The surface that the binder covers is made of short stretches of strand and the loops beside them, where exposed backbone and nonpolar side chains lie among positive charges. It belongs to a Bacteroidales protein containing a type I restriction enzyme R protein N-terminal domain, and the binder is a helical minibinder of 63 residues. All structures and effects on binding described here are computed, not measured, and may be mistaken.

Target sequence: MEDIFDPLRKKFVRLTPEEQVRQWFIGVLHKTAGVPLTHMMSEVQLHIGGKSLRADIIVYDRKLREVCIVECKEPSVRLDGDVLEQALRYDMAVGVPYICITNGKKTFFFKRASGEGAPYGYMDRLPAYEEMVAAAGQKGII

Starting binder sequence: NKMDKEFLRVLEMAKKELKKEGIPFDEDDIIEYIEIFEEDDYDLSNDEDINFILKFLVKRFRQ

Predicted starting complex, target first:
């Protein structure tokens, strides 16, 4: 049985196809987006805005506010428009500034527009950590 | 491996906070997390940094 080390949970976990995608994306967030390992967690139960959500990866700002939620699927799961719509409108719609959805082959990034109840819009690139935290600071002023 | 006074103080603060919350823990796991925070330039003598570390550990270990 293959295992892989999860640097966020500090333990070896079973290497499933989904876990491989999750660990790959942790690397993307850390090495490419500049997210410190101290500011993300994997496999976290969240309670935000009266909703419960289990996040595959969660990114926090420097005040431990949730700024990005990531959903990881194994590569065989198709990420079509209906799947993305369901995630953005219902499953992950908890008010965080950024959402990422990936199956390791395709990765989609979304940013919440300004304003109460604002929808998520498609981004054509991975947001940098500093972008994520700047968006949270503007929202958190109130 | 020698841990300085500030590290040991934060370690004991983390253990106390987790015990107060009723959260089980392995001390070696806490040590590994504190080491990662040090590598990320957290100041173990700074109250704001210590507070972040403690809140992070409670949230992490509650999972």
């Amino acid at each position: 049985m293959e295992d892989i080390f999860d640097p966020l949970r500090k333990k070896f976990v079973r290497l499933t196809p989904e876990e491989q995608v999750r660990q790959w994306f942790i690397g993307v967030l850390h090495k490419t987006a500049g997210v410190p390992l101290t500011h993300m967690m994997s496999e976290v139960q969240l309670h935000i805005g009266g909703k419960s959500l289990r996040a595959d990866i969660i990114v926090y700002d420097r005040k431990l506010r949730e700024v990005c939620i990531v959903e990881c699927k194994e590569p065989s799961v198709r990420l079509d428009g209906d799947v993305l719509e369901q995630a953005l409108r219902y499953d992950m719609a908890v008010g965080v500034p950024y959402i990422c959805i990936t199956n390791g082959k395709k990765t989609f990034f979304f940013k919440r527009a300004s304003g109460e109840g604002a929808p998520y819009g498609y981004m054509d690139r991975l947001p940098a950590y500093e972008e994520m935290v700047a968006a949270a600071g503007q929202k958190g002023i109130i | 491996n020698k841990m300085d006074k500030e590290f040991l103080r934060v370690l004991e603060m983390a253990k106390k906070e987790l015990k107060k919350e009723g959260i089980p823990f392995d001390e070696d796991d806490i040590i590994e997390y504190i080491e990662i925070f040090e590598e990320d330039d957290y100041d173990l003598s700074n109250d704001e940094d210590i507070n972040f570390i403690l809140k992070f550990l409670v949230k992490r270990f509650r999972q």

In the starting model, the binder's second helix lays Y33 and I36 against target K10, and F37 and D40 against target T38. Binder Y42, in the following loop, hydrogen bonds to target H39. The third helix brings F52, F56, K59 and R60 to the area around target H39, M41 and L64, and the terminal Q63 reaches target V44 and Q45. Replacements are always in the binder, and each variant is compared with the parent sequence, the best design up to that point.

The variant F52->Q/F56->Y/R60->E is predicted to be severely damaging. In the parent, these third-helix residues form a continuous contact surface: F52 lies against target H39, R62 and L64, F56 against target T38 and M41, and R60 against target M41 while hydrogen bonding to the backbone of target S42. The variant has no reliable modelled placement. Losing an aromatic ring, adding a hydroxyl and reversing a charge could each contribute, and the parent is kept.

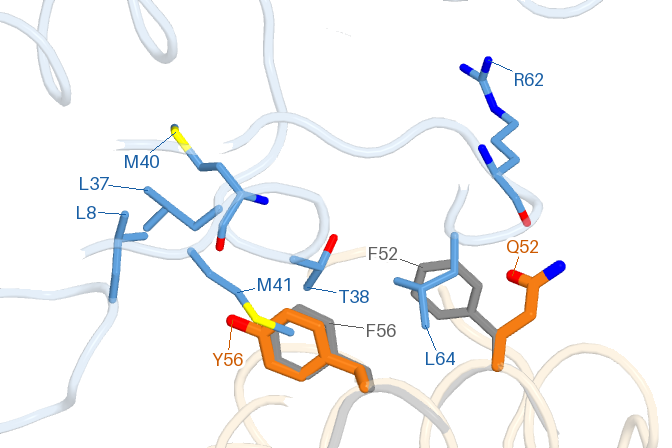
F52->Q and F56->Y near target T38, M41, R62 and L64, with the variant overlaid on the earlier pose, old side chains in gray, new ones in orange and target residues in blue. Throughout, dashed lines are the polar contacts of just the one model drawn; the text goes by what most predictions agree on, which may be fewer bonds.

K2->N is predicted to be tolerated, with no real change. Neither side chain at this position near the amino terminus keeps a contact with the target. Binder Y42 settles against target H39, but without evident benefit, and the replacement is not retained.

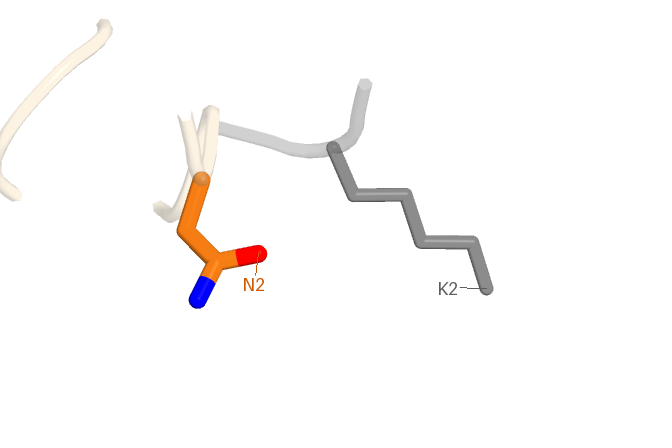
K2->N, with the old binder overlaid on the new pose and no target residue close enough to draw.

With Y42->Q/K55->D/F56->N, the modelled interaction gets weaker. Q42 hydrogen bonds to target R62 in place of H39, and D55, like the lysine, only grazes target L64. N56 bonds to the backbone of target T38 but gives up the ring's contact with target M41. Polar contacts form elsewhere too, yet they seem a poor exchange for the lost aromatic surface. The parent stands.

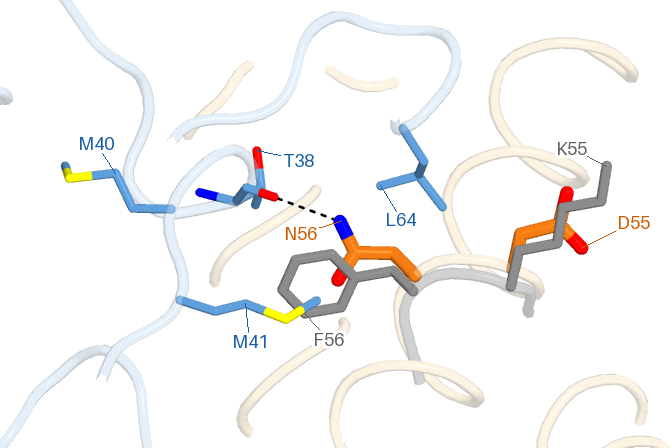
F56->N and K55->D beside target T38, M41 and L64.

E32->S is predicted to strengthen binding. The second-helix glutamate hardly reaches target K10, whereas serine sits against it, and binder Y33 shifts from target K10 to R9. An opposite charge nearby is not necessarily useful, and here a small side chain may allow a closer fit. This variant becomes the parent sequence.

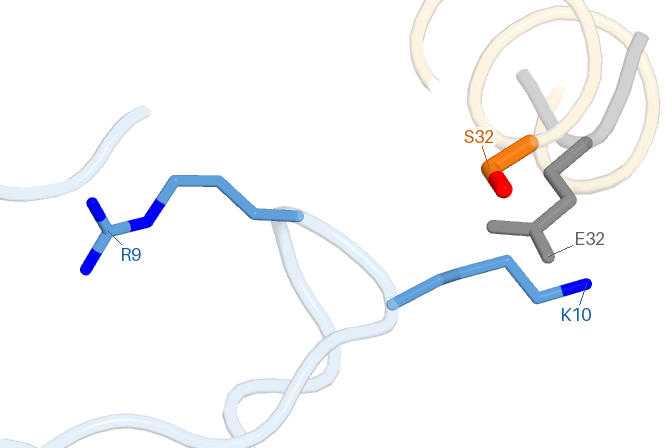
E32->S beside target R9 and K10.

The modelled interface deteriorates sharply with R60->N. Although the arginine lies near the like charge of target R9, it reaches the backbone of target S42. The shorter asparagine still touches target M41 but bonds to the backbone of target L8 instead, and binder S32 loses its contact with target K10. In this parent, the arginine's reach appears to outweigh any repulsion, and R60 stays.

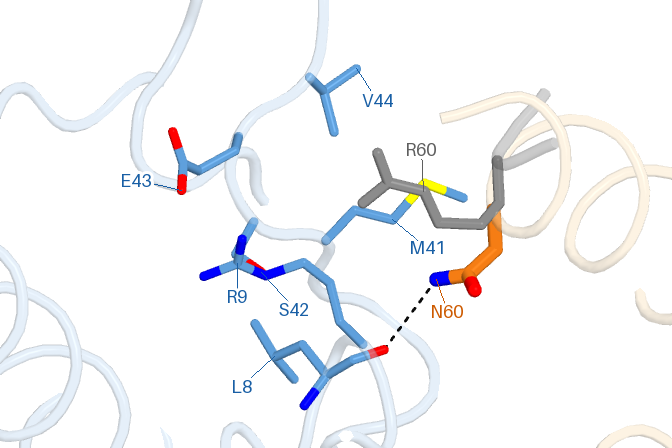
R60->N among target L8, R9, M41 and S42.

E39->F/K59->R/R60->G is predicted to weaken binding greatly. Binder E39 has no lasting target contact, but K59 runs along target M41, Y60 and L64, next to the contacts made by binder R60. No dependable complex is obtained for the variant. Glycine removes a whole side chain and favors helices poorly, which is a plausible cause, although the other replacements may share the responsibility. None is carried forward.

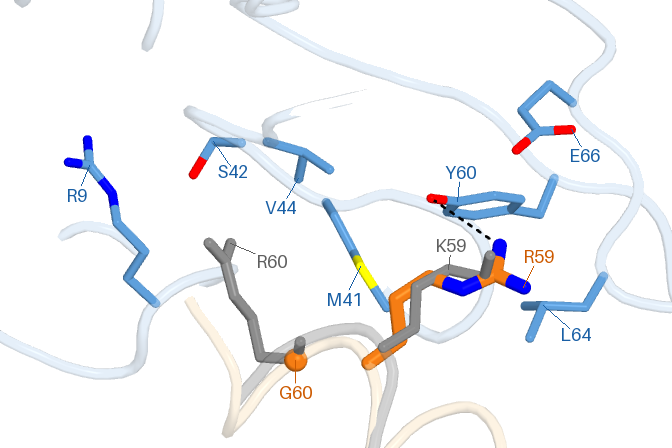
K59->R and R60->G near target M41, S42, Y60 and L64.

R60->Q is predicted to be strongly damaging. Glutamine is longer than asparagine, yet it only brushes target L8, R9 and M41 and makes no hydrogen bond to target S42. Binder S32 again loses its hold on target K10, suggesting that in this parent a change on the third helix can unsettle the second. The arginine is kept.

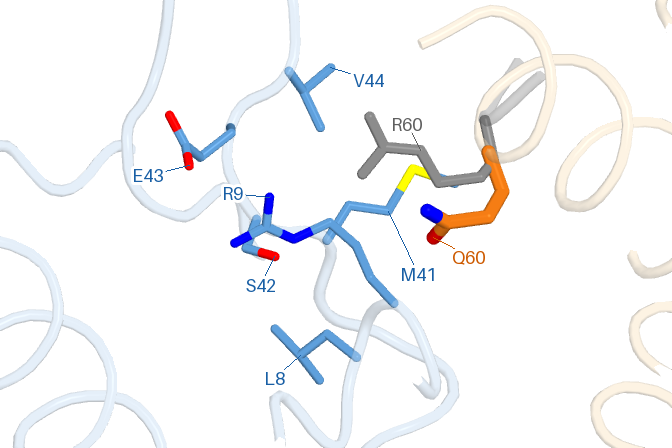
R60->Q among target L8, R9, M41 and S42.

E35->H makes the modelled interaction weaker. Neither residue at this second-helix position touches the target steadily, so direct contacts do not explain the result. The contact of binder S32 with target K10 disappears, perhaps an indirect effect, and the parent is unchanged.

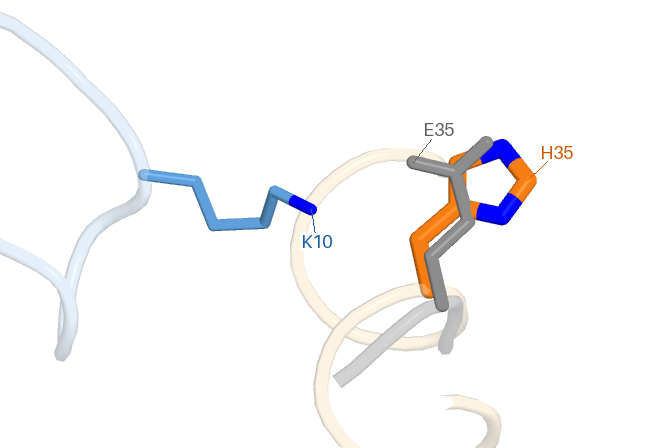
E35->H near target K10.

Y42->E is predicted to weaken binding. The loop tyrosine rests on target T38 and hydrogen bonds to target H39. Glutamate abandons both for a salt bridge with target R62, which binder D49 also engages. Exposed ion pairs compete with water and often yield little, which may be why they do not compensate here. The tyrosine remains.

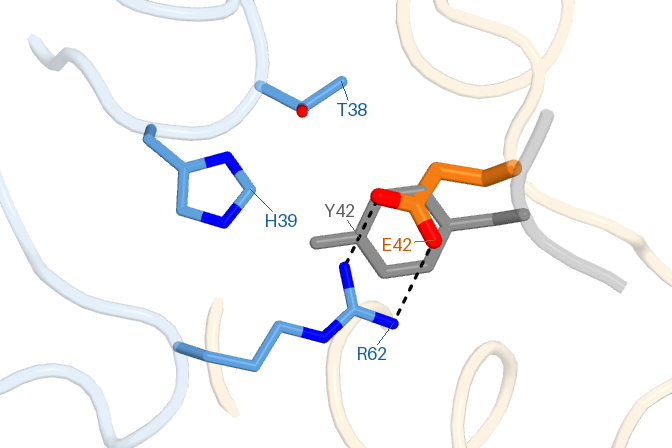
Y42->E beside target T38, H39 and R62.

The modelled interface improves with D40->E/F52->Y/K55->R. The aspartate contacts only target T38, while the longer glutamate extends over target P36 and L37 as well and hydrogen bonds to the backbone of that loop. Y52 keeps the phenylalanine's contacts and adds a hydrogen bond to the backbone of target T38. R55 lies along target L64, which lysine scarcely reached, and bonds to the backbone of target K63. Binder D49 also pairs with target R62. Each replacement preserves the character of the side chain while extending its reach, though their separate contributions are unknown. Together they enter the parent sequence.

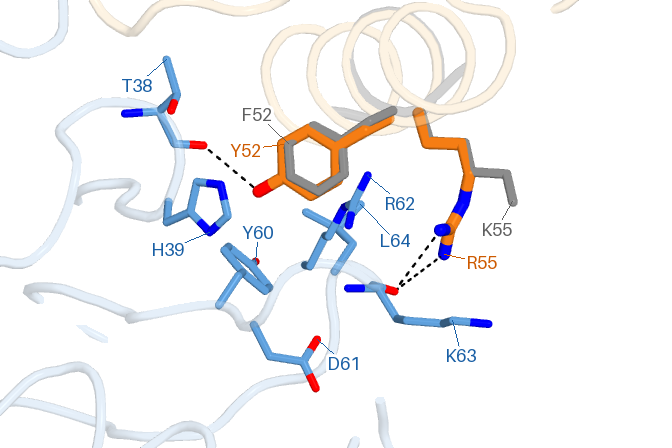
F52->Y and K55->R beside target T38, H39, R62, K63 and L64.

For F37->Y/E40->A/R55->E, the modelled interaction gets much weaker. Y37 still meets target T38, but alanine cannot reproduce the hydrogen bonds of binder E40. E55 stays against target L64 without bonding to the backbone of target K63, as expected when a hydrogen bond donor gives way to an acceptor. These losses probably outweigh a new salt bridge between binder K59 and target E66, and the variant is set aside.

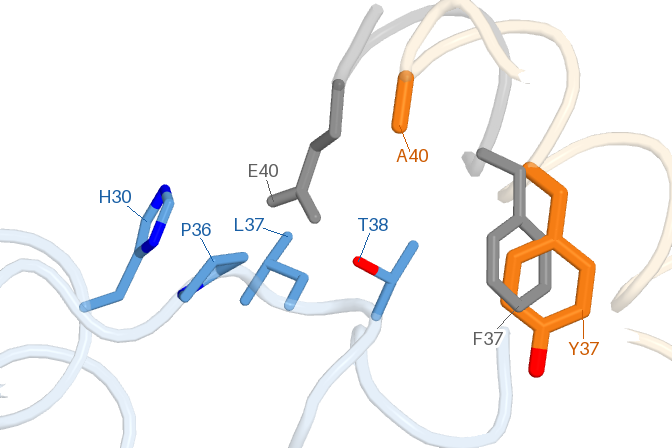
E40->A and F37->Y near target P36, L37 and T38.

Y33->F/F37->H/R60->I is predicted to be highly damaging. The parent's residues contact target R9, T38 and the M41–S42 segment, respectively, so the replacements affect widely separated parts of the site. The variant cannot be positioned with confidence, leaving no contacts from which to identify a cause. The parent is retained.

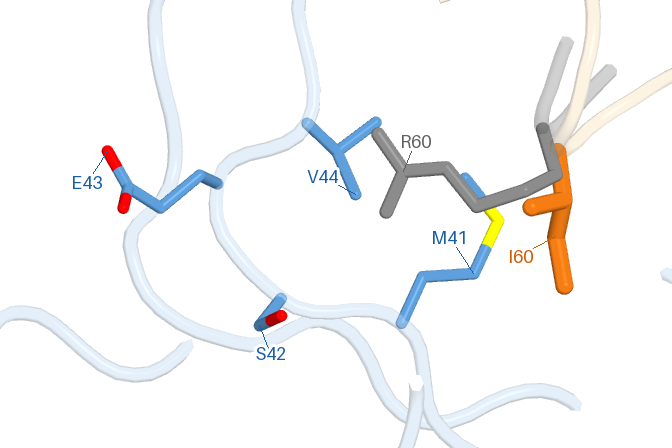
R60->I near target M41, S42 and V44.

With F37->Q alone, the modelled interface deteriorates markedly. Glutamine keeps the contact with target T38 and even adds a hydrogen bond to it, but the binder shifts, separating binder I36 from target K10 and binder E40 from target L37. The nonpolar phenyl ring may help to seat the second helix in a way that a flexible amide cannot. F37 is kept.

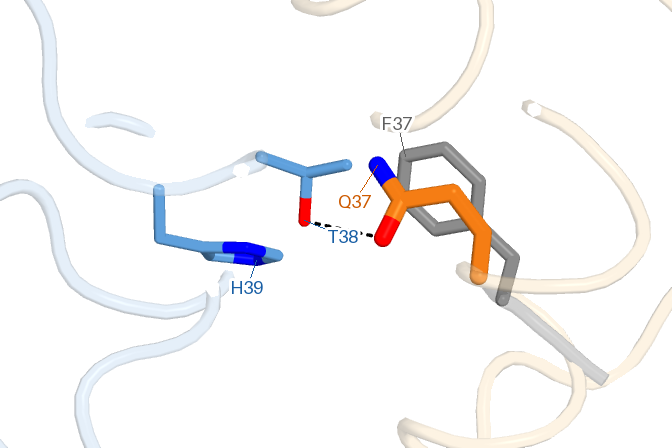
F37->Q beside target T38 and H39, with the old binder overlaid on the new pose.

Y33->L leaves predicted binding essentially unchanged. The tyrosine lies against target R9, whereas leucine just skims target L8. Binder R60 loses its bond to the backbone of target S42, while binder D29 and K59 form salt bridges with target K11 and E66, respectively. Gains and losses may cancel, and the parent keeps its tyrosine.

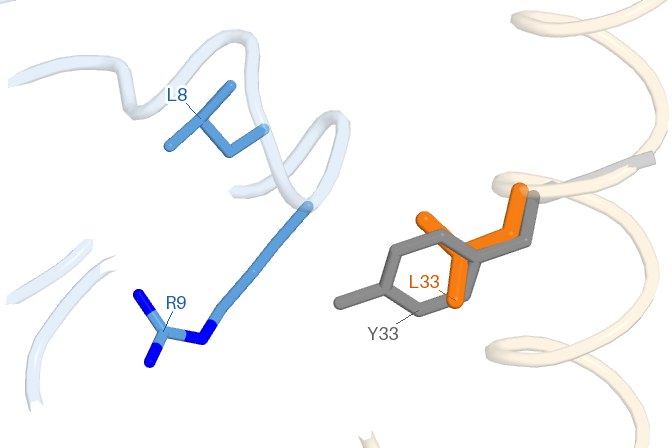
Y33->L beside target L8 and R9.

F37->Y/F56->L/Q63->N is predicted to weaken binding severely. In the parent, both phenylalanines contact target T38, with F56 also covering target M41, and Q63 rests on target V44 and bonds to the backbone of target Q45. The variant yields no trustworthy binding arrangement. A more polar ring and shortened side chains could all disturb the fit, and the parent stands.

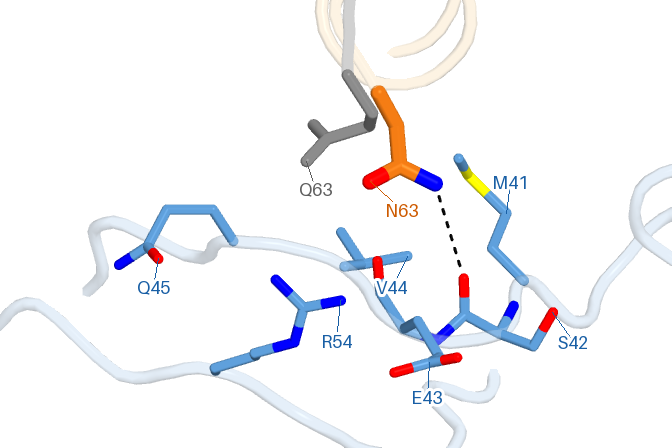
Q63->N near target V44 and Q45.

K5->P/D29->Q/I36->D is predicted to be advantageous. Position 5, in the first helix, stays clear of the target. Q29 lies against target K10 and hydrogen bonds to its backbone, where the aspartate had no steady contact. D36 trades the isoleucine's nonpolar contacts with target K10 and T38 for a salt bridge to that lysine. Binder S32 and Y33 also engage the lysine, although binder E40 loses its backbone hydrogen bonds. Surrounding target K10 with complementary groups is a likely source of the gain, but no single replacement can be credited. The variant becomes the parent sequence.

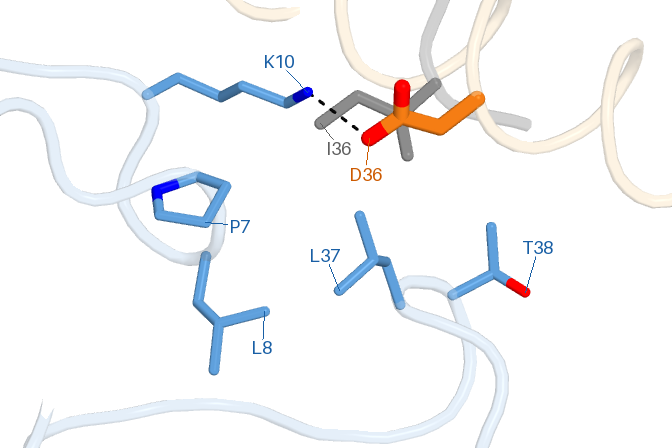
I36->D near target L8, K10 and T38.

The modelled interaction becomes far weaker with Y33->D/F37->R/Y42->L. D33 forms a salt bridge with target K10 but loses the tyrosine's contacts with target L8. R37 stays against target T38 and bonds to its backbone, while L42 leaves target H39. Binder R60 also withdraws from target M41 and S42. The new polar contacts apparently cannot make up for removing these aromatic rings together, so the parent is kept.

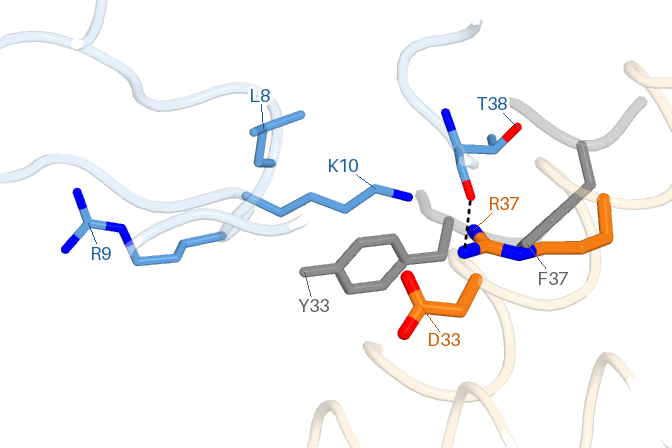
Y33->D and F37->R near target L8, K10 and T38.

Y42->S/E48->D/R60->Q is predicted to be tolerated, with little net effect. Binder S42 loses the tyrosine's contacts with target H39, and position 48 in the third helix has no steady target contact either way. Q60 leaves target M41 and S42 for a hydrogen bond to the backbone of target L8. The contrast with the large penalty for R60->Q alone is not explained by these contacts. The remodelled second helix may reduce dependence on the arginine, or the accompanying replacements may compensate. The parent is unchanged.

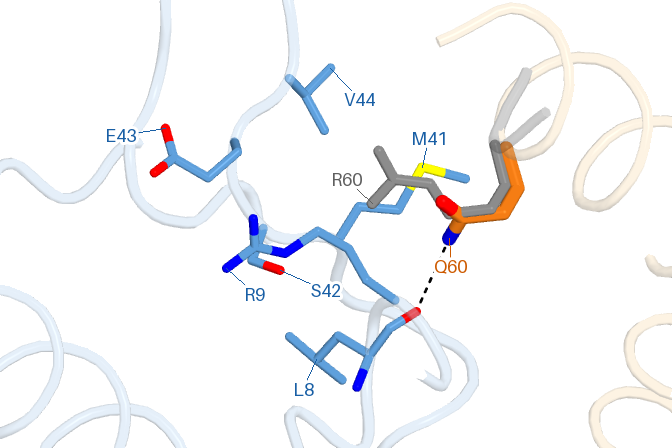
R60->Q among target L8, R9, M41 and S42.

The best design therefore carries K5->P/D29->Q/E32->S/I36->D/D40->E/F52->Y/K55->R. It is predicted to bind much more strongly than the starting design, and its interface is modelled with confidence.

Final binder sequence: NKMDPEFLRVLEMAKKELKKEGIPFDEDQIISYIEDFEEEDYDLSNDEDINYILRFLVKRFRQ

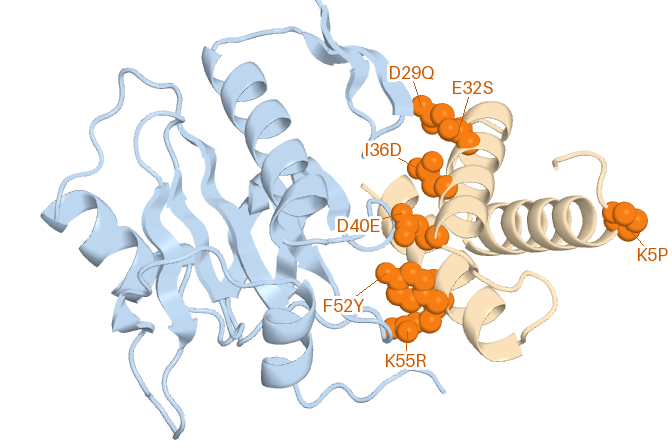
The final complex, with the target in pale blue, the binder in pale orange and side chains that differ from the start as orange spheres.

The predictions favor a binder that surrounds target K10 with polar partners and covers the region of target T38, H39 and M41 with aromatic rings. At the lysine, the preferred set is an amide at binder position 29, a small side chain at 32 and a carboxylate at 36, with either tyrosine or, in an earlier parent, leucine acceptable at 33. Near target T38, phenylalanine is favored at binder position 37, where every variant with a replacement fares much worse, along with glutamate at 40 and phenylalanine at 56, although the evidence for these last two comes from combined changes. Binder Y52 and R55 offer hydrogen bond donors to exposed target backbone while lying against target L64, and binder K59 and Q63 complete the contact along target M41, Y60 and V44.

Binder Y42 and R60 are the safer choices at their positions, but their predicted importance depends on the surrounding sequence. The predictions discourage trading aromatic contacts for polar or charged ones, and adding acidic residues merely because the target has basic ones nearby. They favor new hydrogen bonds and salt bridges that leave the central aromatic contacts in place.